Side-chain replacements in a minibinder against glutamyl-tRNA amidotransferase

The target was bacterial glutamyl-tRNA amidotransferase.

Target sequence: MLRNTLNAAMKESMKSGDKERLSAIRLILANVKQKDIDVRVTGNMEGISDTQILQVLQTMIKQRRDSIDLFDKGNRPDLIEKEQVEIAVIESFLPQQMTDAEIETAIRQAIQEMAAKTPQDMGRVMACLKDLYAGKMDFGKASLLVKQKLM

Starting binder sequence: RALSPKEVQELFKRLRADAKREIKEQLSQGGPSEETDLALEYFVRFQRFWERFPLEYMDRYFQ

Here is the predicted structure of the unmutated complex.
Amino acid sequence: MLRNTLNAAMKESMKSGDKERLSAIRLILANVKQKDIDVRVTGNMEGISDTQILQVLQTMIKQRRDSIDLFDKGNRPDLIEKEQVEIAVIESFLPQQMTDAEIETAIRQAIQEMAAKTPQDMGRVMACLKDLYAGKMDFGKASLLVKQKLM
Amino acid sequence: RALSPKEVQELFKRLRADAKREIKEQLSQGGPSEETDLALEYFVRFQRFWERFPLEYMDRYFQ
């Protein structure tokens, strides 16, 4: 489904002549292709799932935000702007983002459902959140909140 | 021996991390300069090059 959405968006960007959007979508598809190849060693010849594609998008965004921090230290707003354009395109393929209140509620529910009590349970809680909310929340931020709640 | 495509990808990830660390250190020590401007431009070019040429392409060159 998401793979079809990305391919359709690429065709539309070619027709409309939106070169920046087209370029960003081609980068997305190249990253997805890389992961499709990676999973072949496990016997998966059909490619990654929609959940895994969403995780690719989030990784691409995180990498670009990390680069923006570096560019800011280098006083390079021109490079920051280019990264921000790409982030905006990538974000357009993510589902609606959860609010901070929704994220906190989801975390409490996941902790309760997993019967999580200690930091040793953090991996189970984070796996649950990533499965249910792929593309909908910042899992780096969520991991800090989960750690705080589990002490 | 010849590197596998996965080993090449890991090598590029390490090179990117090392470059990022060196640029950060230079900026901490002396702030922005012509050297850091050039290093940042190459950093971006390498990242985009790597993202556009997936592992399948590297297999062709490293088999």

All structures and binding effects here were computed, not measured, and may be mistaken.

The first variant combined I23L and L55K, and its predicted binding was weaker than that of the starting design. Leucine at position 23, in helix 1, lay against target L70 just as isoleucine had. In helix 2, L55 had touched target Q34, whereas lysine reached target I37. Binder D37 also lost its salt bridge to target R76. Either replacement could have been responsible, and the starting design remained the template, the sequence on which the next variant was built.

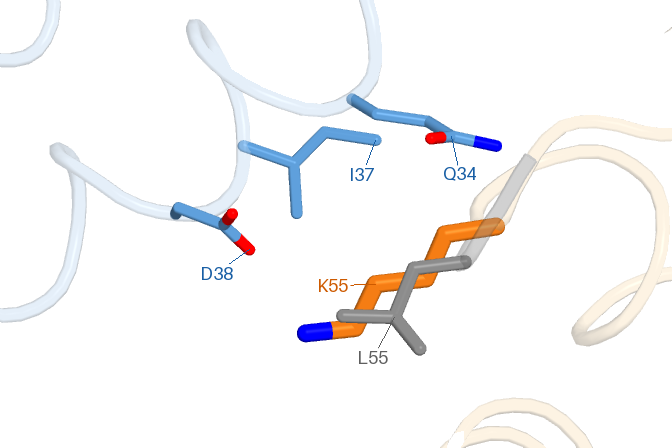
L55K beside target Q34, I37 and D38, with the old side chain gray, the new one orange and target residues blue. Each close-up shows one of several predicted models, with close polar atoms joined by dashes; the text goes by what most predictions agree on, which may be fewer bonds.

With K6Q, L27D and L40A, predicted affinity decreased sharply. K6 had made no lasting contact, but binder L27 had rested on target K73 and G74, and L40, in helix 2, had covered target L70 and F71. The variant could not be placed reliably on the target. Alanine probably left that hydrophobic patch underfilled, while aspartate put a charge where a nonpolar side chain had fitted.

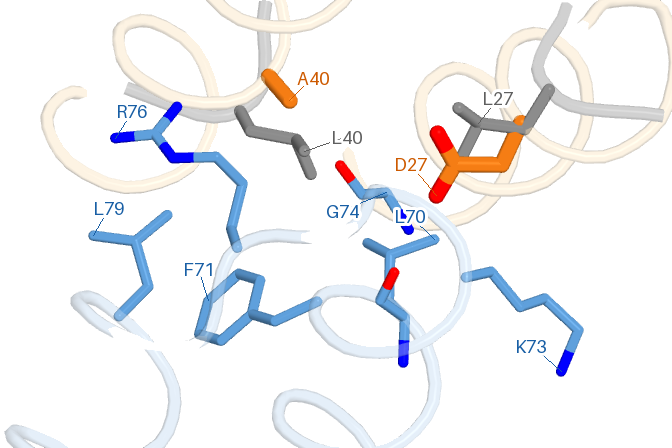
L40A and L27D laid onto the template's pose, with target L70, F71, K73, G74, R76 and L79.

The variant carrying I23F, P32N and L55S was a much poorer predicted binder. In the template, I23 had met target L70, the loop residue P32 had met target G74, and L55 had met target Q34. No trustworthy arrangement of the complex emerged. Phenylalanine may have crowded its site, losing proline may have loosened the loop between the helices, and serine offered little packing surface.

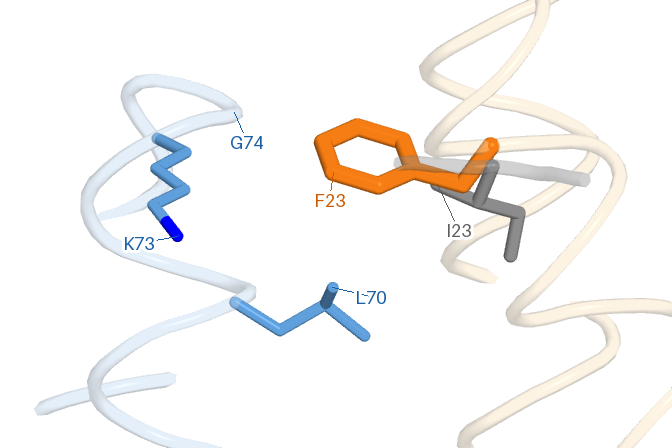
I23F near target L70, K73 and G74.

Together, L27I and F62Y were predicted to boost binding. Isoleucine kept the leucine's contacts with target K73 and G74, and position 62 had no stable partner before or after. Elsewhere, binder K20 settled against target L70, while L55 left target Q34. The branched isoleucine may have adjusted how helix 1 sat, but the contacts offered no clear explanation. This variant became the template.

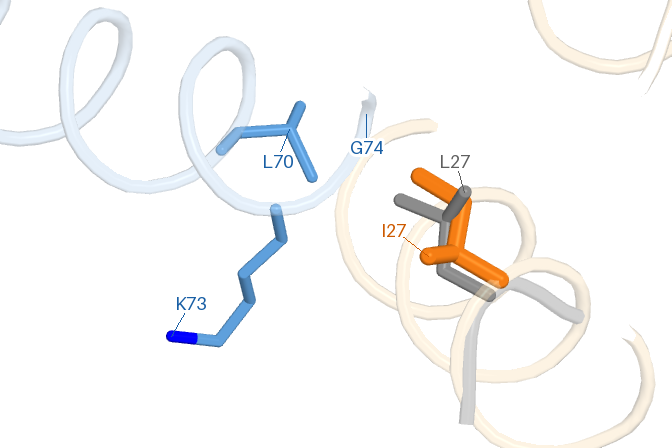
L27I beside target L70, K73 and G74.

Next came R48V and E51R, and predicted affinity was far lower. Binder R48, in helix 2, had touched target L27 and formed salt bridges with target E83 and E86, despite lying near the positive target R64. Binder E51 had paired with that same R64. The variant had no dependable binding geometry, plausibly because valine could not pair with the glutamates and R51 would face a like charge.

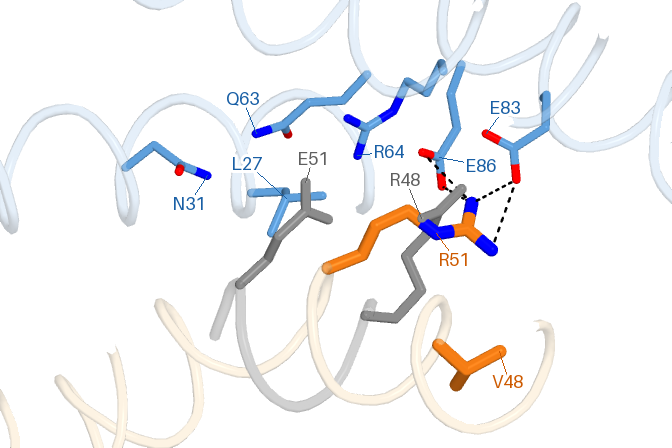
E51R and R48V among target L27, N31, Q63, R64, E83 and E86.

The replacements P32Y and F43H made predicted binding much weaker. P32 had sat against target G74, and F43, in helix 2, against target L70 and F71. The new complex was too uncertain for its contacts to be read. Histidine, smaller and more polar than phenylalanine, probably suited the hydrophobic patch less well, although the loss of the loop proline could also have mattered.

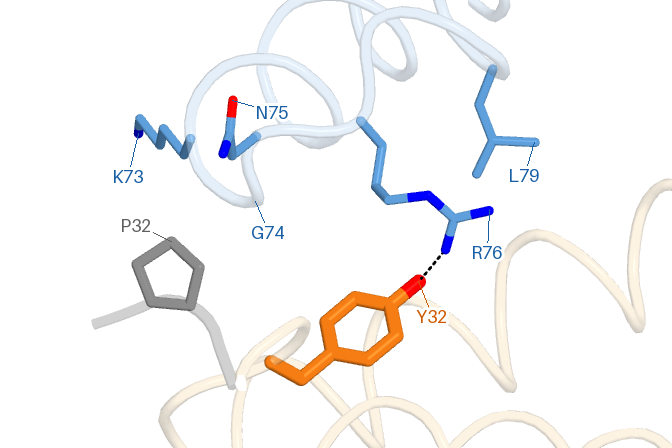
P32Y near target K73, G74, N75, R76 and L79.

Combining Q9Y, L55V and M58W was predicted to diminish binding greatly. Tyrosine still touched target Q34 but lacked the glutamine's hydrogen bond to it. V55 stayed on target A30 and K33, and W58 on target I37. Farther away, binder R16 lost its hydrogen bond to the backbone of target Q63, K20 left target L70, and D37 lost its salt bridge to target R76. The bulky rings may have disturbed the fit along the interface.

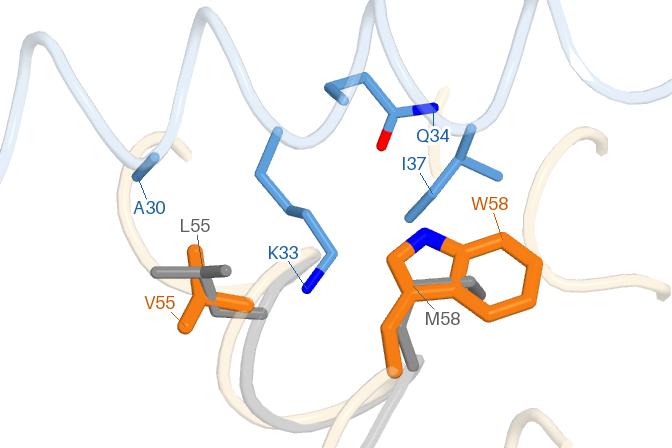
L55V and M58W beside target A30, K33, Q34 and I37.

Predicted affinity increased with P5I, K24E and M58I. Binder K24, in helix 1, had lain against target K73, lysine beside lysine. Glutamate formed a salt bridge there and also touched target L70, while binder R16 and K20 gained salt bridges to target D66. I5 only grazed target I37, and I58 gave up the methionine's contact with it. The charge reversal seemed the likeliest cause, though it was never tested alone. All three replacements entered the template.

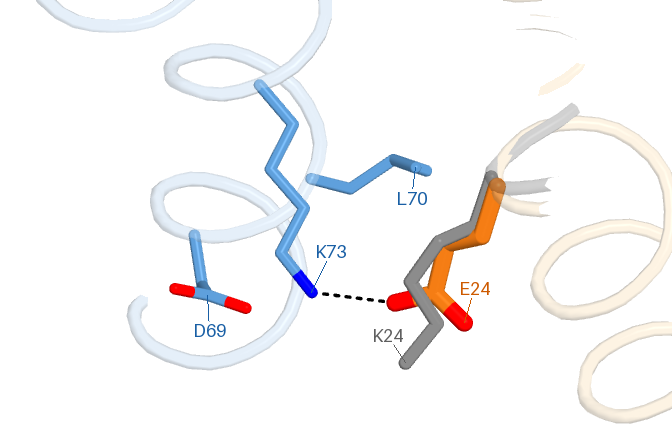
K24E with target D69, L70 and K73.

R48Y with E56V gave a poorer predicted binder. Tyrosine kept neither the arginine's salt bridges to target E83 and E86 nor its contact with target L27. Valine lost the faint contact E56 had made with target K33 and I37. The binder shifted, and its hydrogen bonds rearranged, with target Q63 passing from binder Q47 to E51. As with R48V, the result suggested that the acidic patch favored a positive partner.

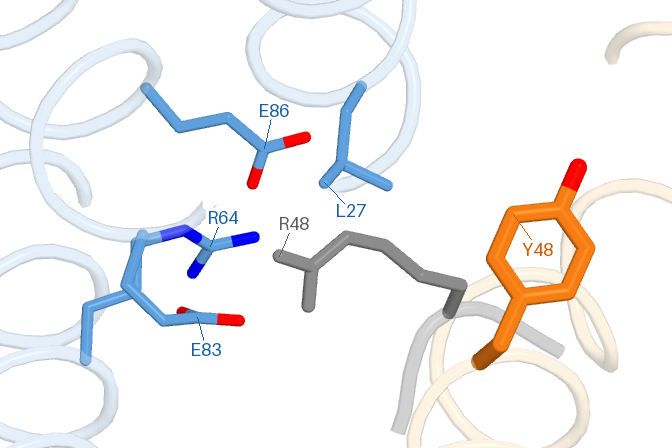
R48Y near target L27, R64, E83 and E86.

For I5V, E24M and D59F, predicted binding was far weaker. Methionine still lay against target L70 and K73 but could not form the salt bridge. D59, in helix 2, had touched target I37 and paired with target R40, whereas phenylalanine found no consistent partner. Position 5 remained marginal, and binder W50 and E51 lost backbone hydrogen bonds to target Q34. Removing the acidic side chains probably accounted for much of the loss.

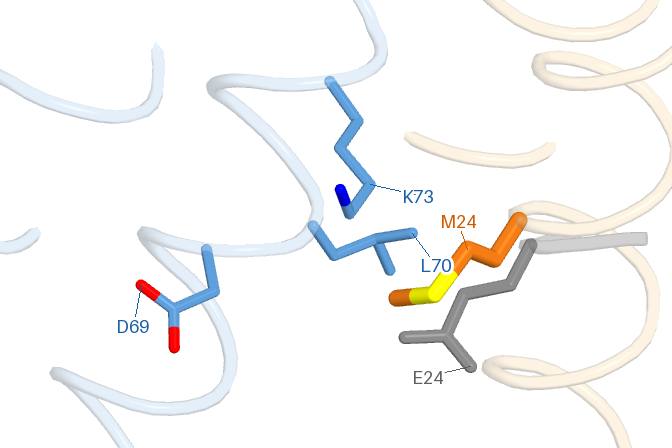
E24M beside target D69, L70 and K73.

When L40W and E51H were introduced, predicted affinity decreased steeply. L40 had fitted against target L70 and F71, and E51 had made a salt bridge to target R64 and a backbone hydrogen bond to target Q34. No convincing placement was found for the variant. Tryptophan may have been too large for the leucine's site, and a mostly neutral histidine would be a poor substitute opposite arginine.

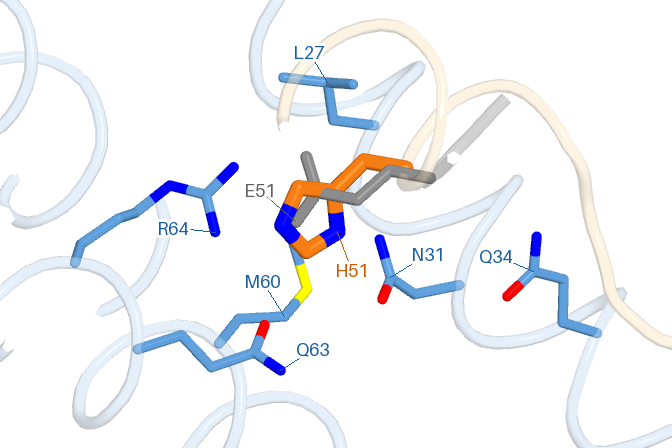
E51H laid onto the template's pose, with target L27, N31, Q34, M60, Q63 and R64.

The pair V44A and P54H produced a better predicted binder. P54 had made no stable contact, but histidine lay against target Q34 and hydrogen-bonded to it. Alanine only brushed target F71 and L79, where valine had packed. The binder shifted: K6 gained a salt bridge to target D38 and L40 reached target G74, while D37 lost its salt bridge to target R76 and Q47 its hydrogen bond to target Q63. The histidine's bond, the removal of proline from helix 2 or the room left by alanine could each have helped. Both replacements were carried into the template.

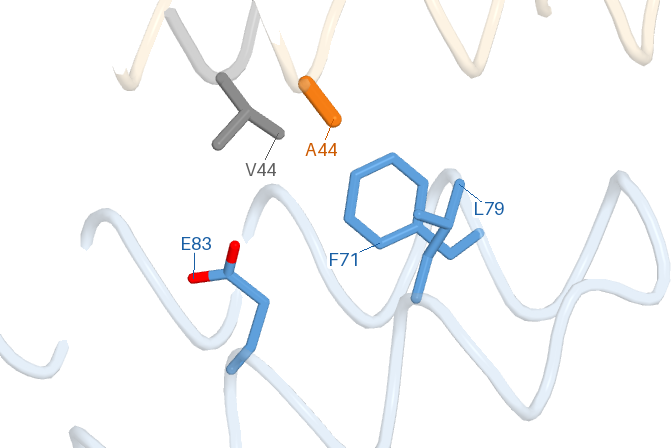
V44A near target F71, L79 and E83.

Q26M, D37Q and L55V left predicted affinity about the same. Position 26 stayed off the interface. D37, in helix 2, had made a backbone hydrogen bond to target R76, and glutamine lay along that arginine, bonding to it and to the backbone of target G74. V55 kept its contact with target R26 and exchanged target A30 for L27. The new contacts brought no evident benefit, so the template was retained.

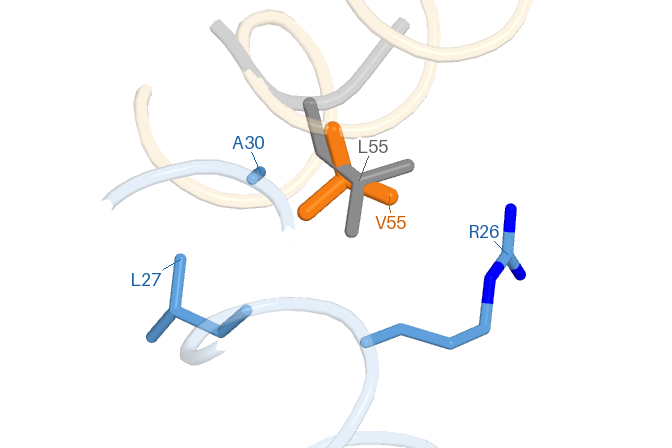
L55V beside target R26, L27 and A30.

Pairing D37Q with E51N made essentially no difference to predicted binding. Q37 repeated its contacts with target G74 and R76. Asparagine stayed against target L27 without the salt bridge to target R64. Binder R48 lost its bridges to target E83 and E86 but also escaped the like charge of R64, and Q47 regained its hydrogen bond to target Q63. Gains may have offset losses, which suggested that these salt bridges were not indispensable. Neither replacement was kept.

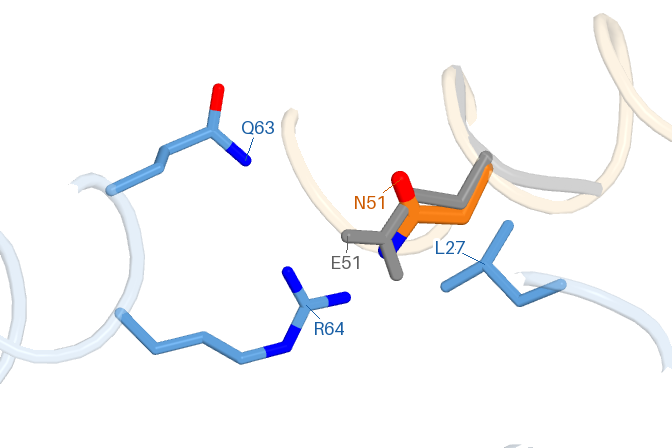
E51N with target L27, Q63 and R64.

A variant with E41D and H54K had roughly the template's predicted affinity. The shorter aspartate preserved the salt bridge from helix 2 to target R76, which binder D37 now joined. Lysine traded the histidine's contacts with target Q34 for a hydrogen bond to target N31. Keeping an acid at one site and a hydrogen-bond donor at the other was apparently sufficient. The template stayed as it was.

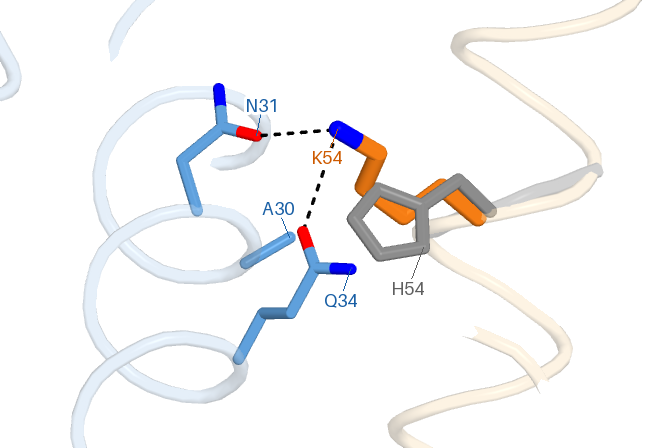
H54K near target A30, N31 and Q34.

Predicted affinity was much lower with L40E and E41Q. L40 had nestled against target L70, F71 and G74, and E41 had paired with target R76. The variant's position on the target was left unresolved. Burying a carboxylate against nonpolar groups is generally costly, and glutamine cannot form a salt bridge, so both replacements probably contributed.

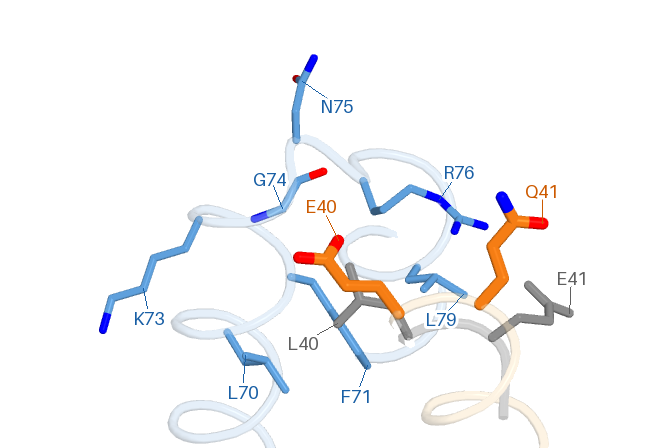
L40E and E41Q laid onto the template's pose, with target L70, F71, K73, G74, N75, R76 and L79.

With I27L and D37W, predicted binding was practically unchanged. Leucine touched target G74 as well as K73. Tryptophan kept the backbone hydrogen bond to target R76, which needs no particular side chain, and also rested against that residue. Meanwhile, binder R16 and K20 lost their salt bridges to target D66, as did E24 to target K73. Added packing may have balanced those losses, and the variant was not adopted.

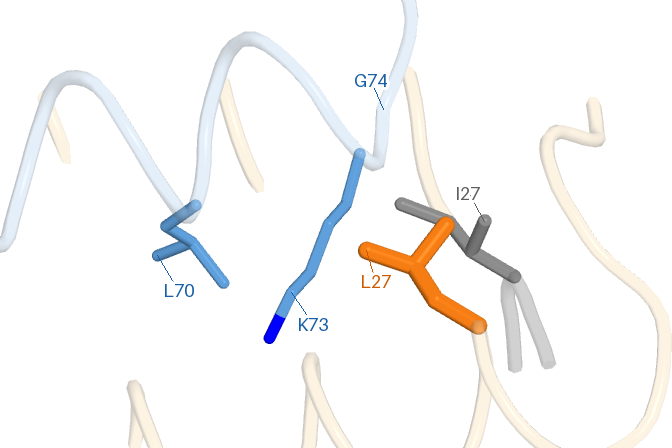
I27L beside target L70, K73 and G74.

The best design overall carried P5I, K24E, L27I, V44A, P54H, M58I and F62Y, and its predicted binding was far stronger than that of the starting design.

Final binder sequence: RALSIKEVQELFKRLRADAKREIEEQISQGGPSEETDLALEYFARFQRFWERFHLEYIDRYYQ

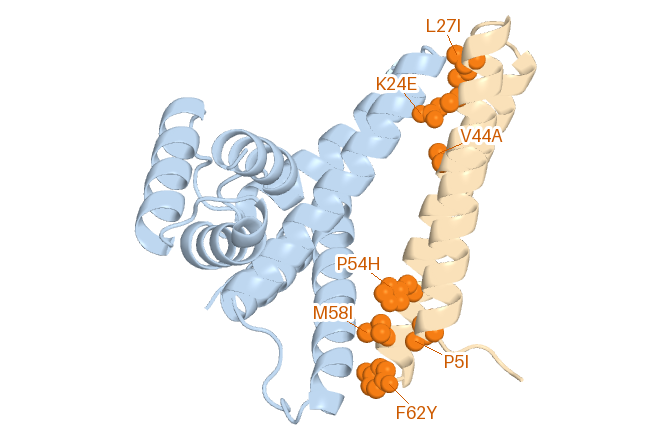
The whole final complex, with the target pale blue, the binder pale orange and side chains that differ from the start as orange spheres.

The predictions favored a nonpolar core over target L70, F71 and G74, supplied by binder I23, P32, L40 and F43, with isoleucine or leucine at position 27 beside target K73. Every variant that replaced P32, L40 or F43 was a much poorer predicted binder. Because replacements always came in groups, each preference for a single position remained an inference.

Around that core, the predictions favored complementary charges: binder R16 and K20 near target D66, E24 opposite target K73, an acid at position 41 for target R76, R48 toward target E83 and E86, and K6 near target D38. Glutamate at binder position 51 suited target R64, though asparagine was tolerated alongside D37Q. A hydrogen-bond donor at position 54 suited target Q34 or N31, and aspartate at 59 found a target arginine, R26 in the final complex. Binder position 37 accepted quite different side chains. The changes to avoid, on these predictions, were shrinking, enlarging or charging L40, replacing the loop proline, exchanging paired charges for hydrophobic side chains, and setting like charges face to face.